Editing a minibinder against an HTH cro/C1-type domain protein

A phenylalanine at the start of a short target helix sat in the middle of the binding site, with nonpolar side chains on one side and a histidine and a glutamate nearby. The target was an HTH cro/C1-type domain-containing protein from Microbacteriaceae, possibly just one domain of it. Every structure and binding effect described here was computed, and none was measured.

Target sequence: MQTNDSSQDGVILSIELLRIARGMTRKDLAEKLGKDQFWIGHRMNNRVMFKFHEIEAIAAAFGLTIEQFLAVPDAIPQPMQAVAS

Starting binder, 78 residues: SEEDIDKERIERLIRRRKKQMEFIRNIMELFREEYGEPLKDPGFSPAERERIKRHYRALQRLFRRLQREVEELEKLLQ

Predicted complex (target, then binder):
């Protein structure tokens, strides 16, 4: 299924999970990175690939190591865990 | 049966971990495209080279951890 953009789908998913958990819009994230809504929109829509240094900056913007950011689909506590405790 | 249900859960987890391994492998390719062979490039400072190496080692650790988890899960299927 995935071709040249399988790395991009994973990065996009990590960004969506983290920003939603923190109550951030895509624009909020872009501004934290010193960018605008068009910069983030082109990347979230798979029109421009994230470069590795951009991934590093995004992880830092969320206060995460690169390892933590890339593991987000399985590392972020799910809403049901918050409810169960 | 409960054994069939547990086996299905283990198989789903194995598939998820393998997709994560594919994702990390593709991220390692992005790293390679952007940084190439940073230890041989005279334009990188020693501090930059160490940061780049740390990130690559982190990617390798994540990949190896996923690989080990798959191996352990496969043992549970016999």
């Amino acid at each position: 299924m995935q071709t040249n953009d399988s790395s991009q789908d994973g990065v996009i998913l990590s960004i969506e999970l983290l920003r939603i958990a923190r109550g951030m819009t895509r624009k909020d994230l872009a501004e934290k990175l010193g960018k605008d809504q068009f910069w983030i929109g082109h990347r979230m829509n798979n029109r421009v690939m994230f470069k590795f240094h951009e991934i590093e900056a995004i992880a830092a913007a969320f206060g995460l190591t690169i390892e933590q950011f890339l593991a987000v689909p399985d590392a972020i506590p799910q809403p049901m865990q918050a409810v169960a405790s | 049966s409960e054994e069939d249900i547990d086996k299905e859960r283990i198989e789903r987890l194995i598939r998820r971990r393998k997709k994560q391994m594919e994702f990390i492998r593709n991220i390692m390719e992005l790293f390679r495209e952007e940084y190439g062979e940073p230890l041989k490039d005279p334009g990188f400072s020693p501090a930059e080279r160490e940061r780049i190496k740390r990130h690559y080692r982190a990617l390798q650790r994540l990949f190896r951890r996923l690989q080990r988890e798959v191996e352990e899960l496969e043992k549970l299927l016999q």

The binder's first helix lay along target S7, G10, L70, F52 and H53, and its R16 formed a salt bridge with target D74. Its second helix met target F52, E56, I66 and E67. A script chose the edits, all on the binder, and each design was built from and compared with the running best, initially the starting binder.

The first design changed L to N at position 30, in the first helix, where leucine grazed target S7, Q8, M49, F50, F52 and I55. The edit was predicted to impair binding severely, and no reliable pose emerged. Asparagine probably put an unpartnered amide into a largely nonpolar hollow.

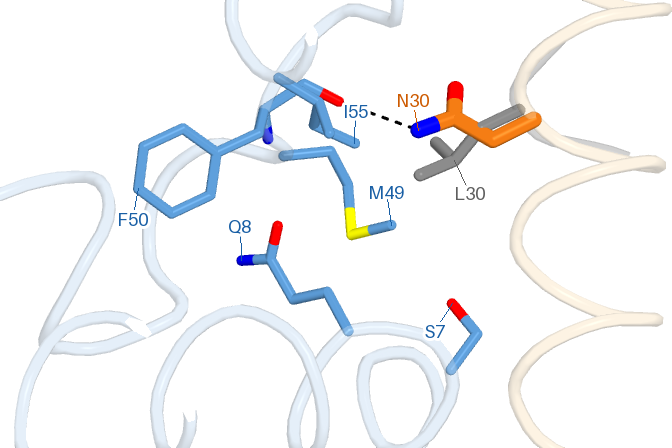
L to N at position 30 beside target S7, Q8, M49, F50 and I55, with the old side chain gray, the new one orange and target residues blue. Here and below, any dashes link polar atoms that lie close in one sampled model; a bond that most other predictions lack is treated as absent in the text.

Next came F to E at position 23, a first-helix ring that rested on target S7, G10, V11 and L70. The modelled interface deteriorated sharply, leaving the binder's placement uncertain. Glycine has no side chain, so target G10 offers a flat patch that a ring can cover, and burying a carboxylate there was likely costly.

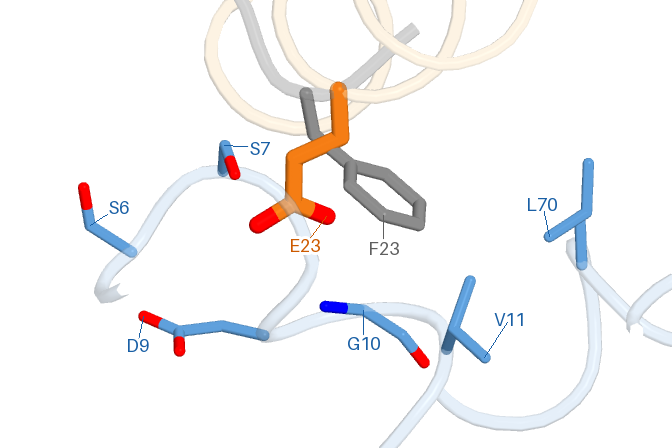
F to E at position 23, with target S7, G10, V11 and L70.

In the second helix, L to N at position 59 replaced a leucine packed against target F52. The result was a large predicted loss, without a dependable model of the complex. A polar amide was presumably a poor neighbor for the aromatic ring.

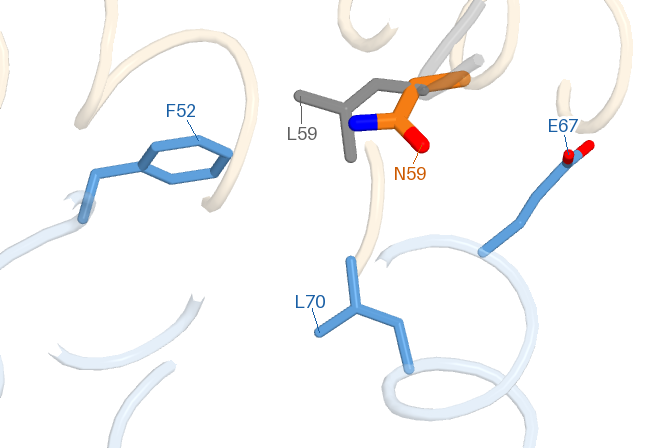
L to N at position 59, laid onto the earlier pose, with target F52, E67 and L70.

F to A at position 23 removed the ring covering target G10, V11 and L70. Predicted affinity was far lower, and the binder found no settled position. Alanine is nonpolar and favors helices, so the likely problem was lost bulk.

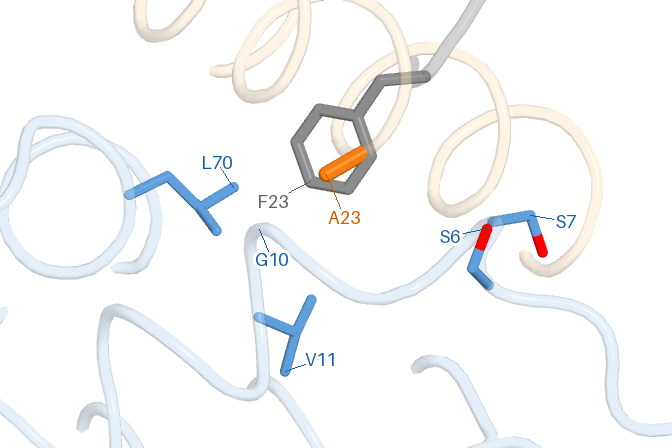
F to A at position 23, with target S7, G10, V11 and L70.

Another design carried E to Y at position 34. This first-helix glutamate lay against target F52 and H53, hydrogen bonding to their backbone and to the histidine side chain. The edit was computed to be strongly unfavorable, with no trustworthy pose. A carboxylate suits the free backbone NH groups at the start of a helix, and tyrosine probably could not cap them in the same way.

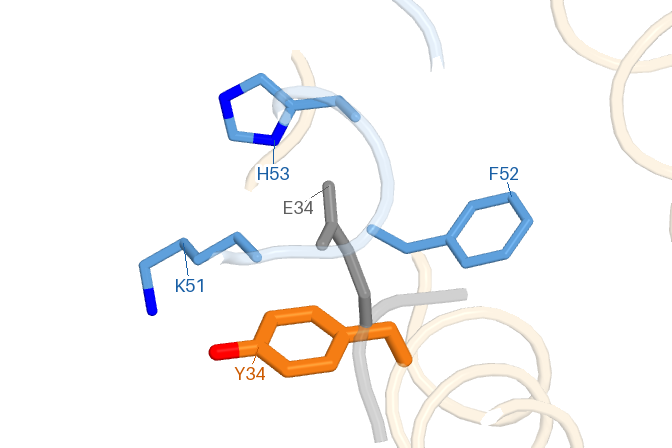
E to Y at position 34, laid onto the earlier pose, with target K51, F52 and H53.

Four edits then came together: Q to N at position 20, F to L at position 23, I to V at position 27 and S to P at position 45. Binder Q20 hydrogen bonded to target D74, F23 covered the patch around target G10, I27 touched target S7, F52 and L70, and S45 sat in a loop without lasting target contact. Predicted affinity was lower, and the pose was unresolved. Shortening several interface side chains may have loosened the fit, but no single edit could be blamed.

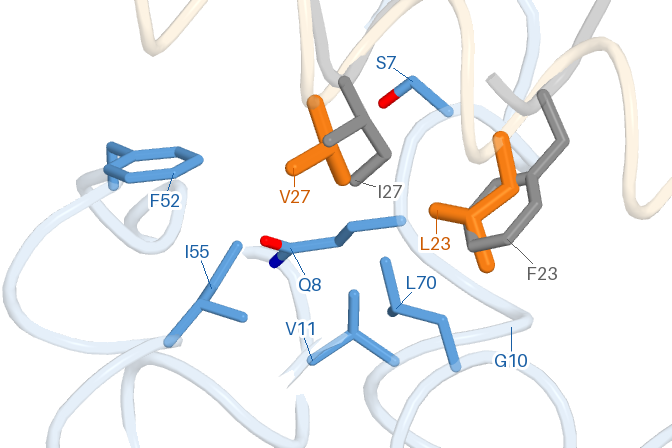
F to L at position 23 and I to V at position 27, with target G10, V11, F52, I55 and L70.

L to Q at position 76 altered a residue near the end of the second helix that made no stable contact with the target. Predicted binding was essentially unchanged, and the edit was not kept. The glutamine also stayed clear of the target.

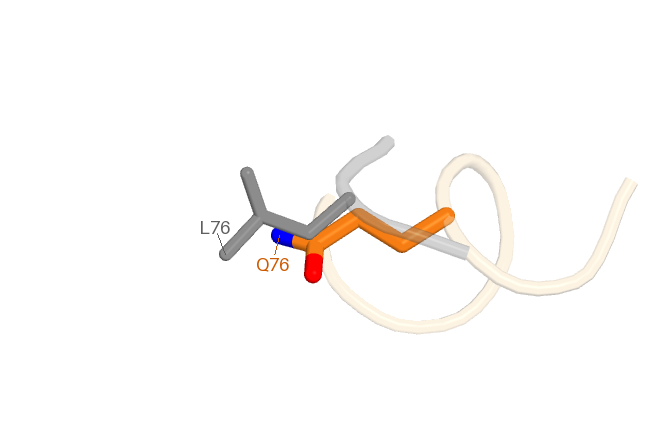
L to Q at position 76, with no target residue near enough to draw.

With F to N at position 23, the ring over target S7, G10, V11 and L70 gave way to a small amide. A large predicted loss followed, again with no credible pose. Together with glutamate and alanine, this suggested that the patch needed both size and nonpolar character.

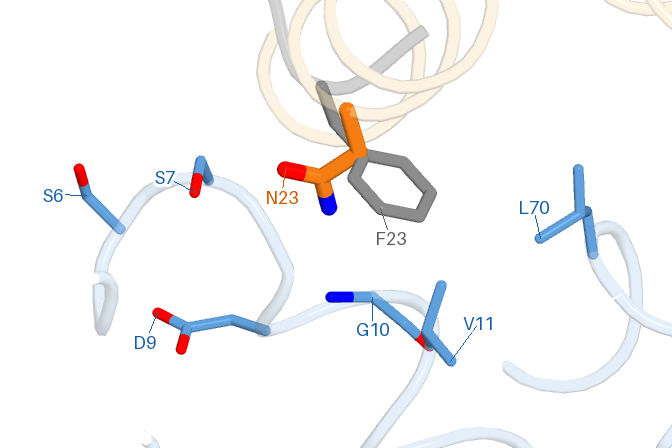
F to N at position 23, with target S7, G10, V11 and L70.

I to L at position 52 changed a second-helix residue that had no persistent target contact. The modelled interface improved, and this became the running best. The leucine brushed target F52 and E56, while binder I27 lost its contact with target S7 and binder Y35 its hydrogen bond to target E56. Leucine branches farther from the backbone, which may have helped it reach the ring and suited the helix.

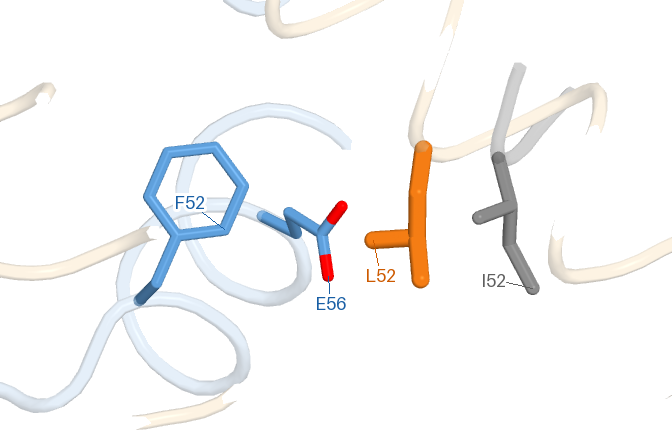
I to L at binder position 52, with target F52 and E56.

The following design added N to G at position 26, where the first-helix asparagine leaned on target S7. This was computed to be favorable and was carried forward. Glycine only skimmed target N4 and S7. Removing the side chain perhaps eased crowding between the helices, although the contacts did not establish that.

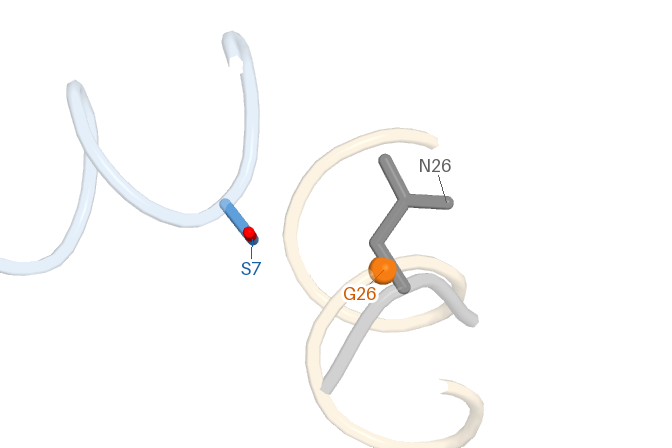
N to G at position 26, with target S7.

L to M at position 30 replaced the leucine loosely touching target N4, S7, Q8, M49, F50, F52 and I55. Predicted affinity was lower. Methionine packed against target K51 and I55, but its flexible, unbranched chain may have filled the hollow less well.

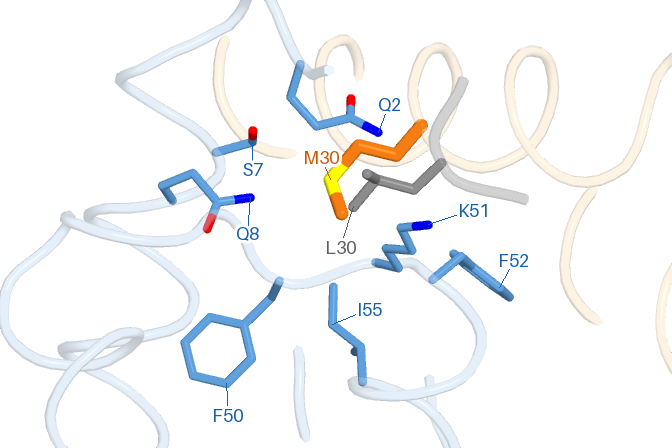
L to M at position 30, with target F50, K51, F52 and I55.

E to D at position 48 shortened an acidic second-helix residue with no regular target contact. It gave a predicted gain and joined the running best. Aspartate made no lasting contact either, so the contacts did not explain the result.

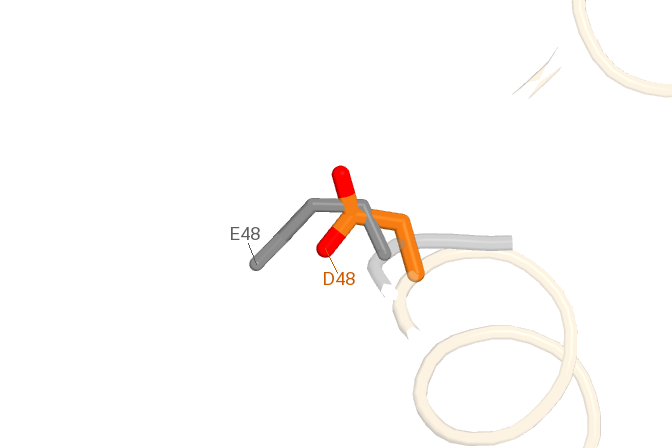
E to D at position 48, with no target residue near enough to draw.

Then came L to V at position 62, in the second helix. This leucine had touched target E67 at the start but no longer did so consistently. The edit was computed to be about neutral and was dropped. Valine just reached target E67, an edge contact that apparently mattered little.

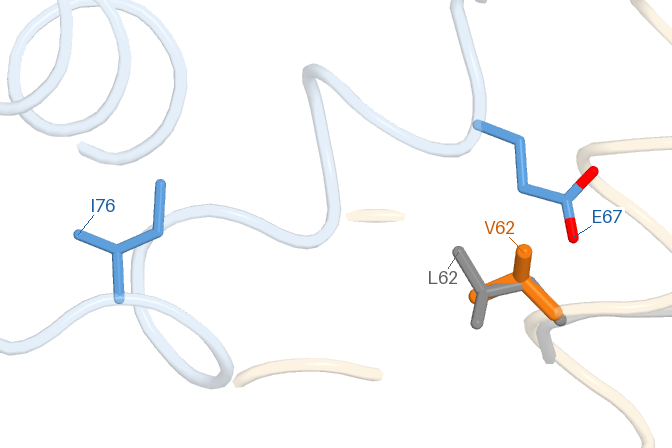
L to V at position 62, with target E67 and I76.

L to K at position 30 put a charge where leucine lightly met target S7, Q8, M49, F50, F52 and I55. The modelled interface deteriorated. Lysine hydrogen bonded to the backbone of target F50 and lay against target I55, but this evidently did not compensate. All the replacements tried here were consistent with a preference for a compact, branched, nonpolar side chain.

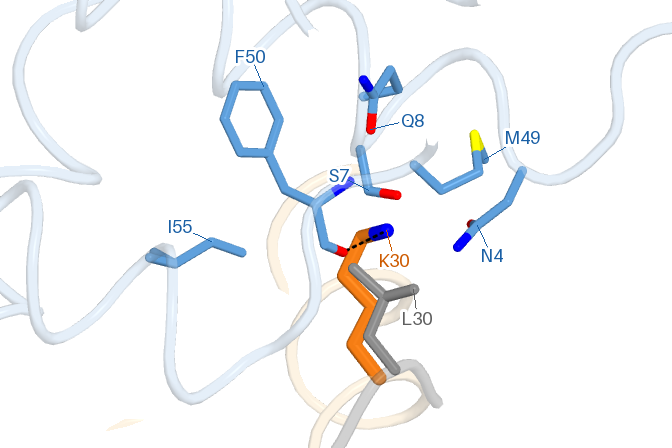
L to K at position 30, with target M49, F50 and I55.

One design combined R to F at position 12, Q to T at position 20, F to I at position 23 and I to V at position 27, all in the first helix. Binder R12 had no steady target contact, Q20 touched and hydrogen bonded to target D74, F23 covered target S7, G10, V11 and L70, and I27 met target S7, F52 and L70. The combination was predicted to improve binding and became the running best.

Binder F12 stayed off the target, and T20 kept the bond to target D74. Binder I23 packed against target G10 and L70, and V27 against target F52, I55 and L70. Binder L59 and L62 gained contact with target E67, while binder I24 left target L70. The smaller side chains may have let the helices reseat, but credit belonged to the set, especially as V27 had also appeared in the earlier, unfavorable combination.

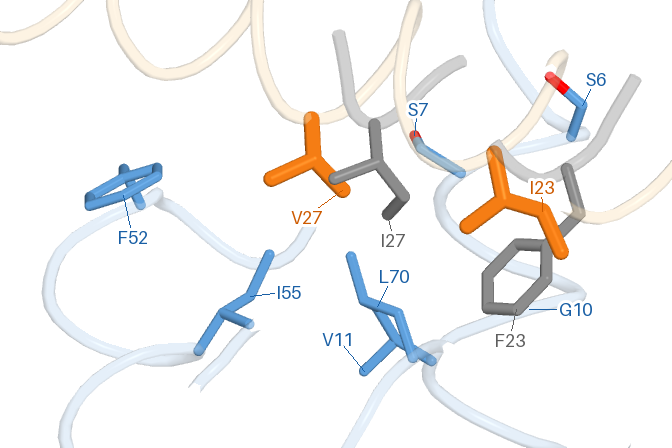
F to I at position 23 and I to V at position 27, with target G10, F52, I55 and L70.

E to K at position 34 reversed the charge of the residue bonded to the backbone of target F52 and H53 and to the histidine side chain. Predicted affinity fell steeply, and no convincing pose remained. Lysine cannot accept hydrogen bonds from backbone NH groups, so, as with tyrosine, the helix cap was probably lost.

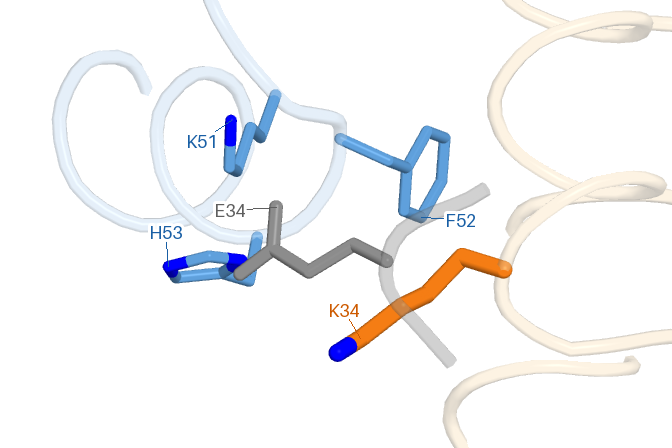
E to K at position 34, with target K51, F52 and H53.

The best design overall carried F12, T20, I23, G26, V27, D48 and L52. Its predicted affinity was far higher than that of the starting binder, and its interface was modelled with confidence.

Final sequence: SEEDIDKERIEFLIRRRKKTMEIIRGVMELFREEYGEPLKDPGFSPADRERLKRHYRALQRLFRRLQREVEELEKLLQ

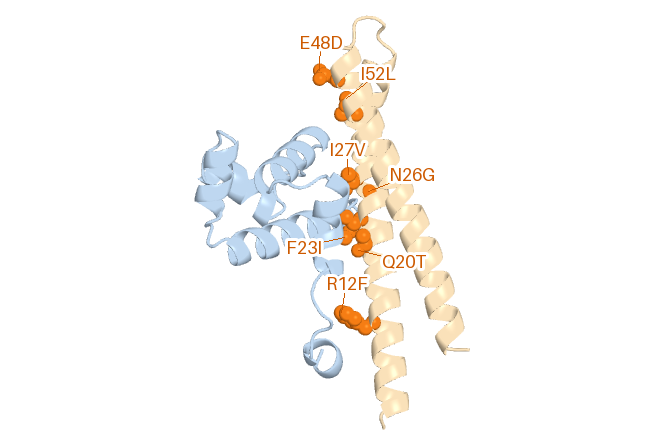
The whole final complex, with the target pale blue, the binder pale orange and side chains that differ from the start as orange spheres.

The predictions favored a binder that surrounded target F52 with nonpolar and aromatic side chains, finally those at binder positions 27, 31, 35, 52 and 55. They favored glutamate at binder position 34 to cap the target helix at F52 and H53, a sizeable nonpolar residue at 23 over target G10 and L70, leucine at 30 and 59, and glycine over asparagine at 26. Polar contacts lined the rim, with binder R16 and T20 meeting target D74 and binder R51 and H55 meeting target E56, though none was tested alone. The edits to avoid, by these predictions, were small or polar residues at 23, asparagine at 59, polar or long flexible residues at 30, and tyrosine or lysine in place of the carboxylate at 34.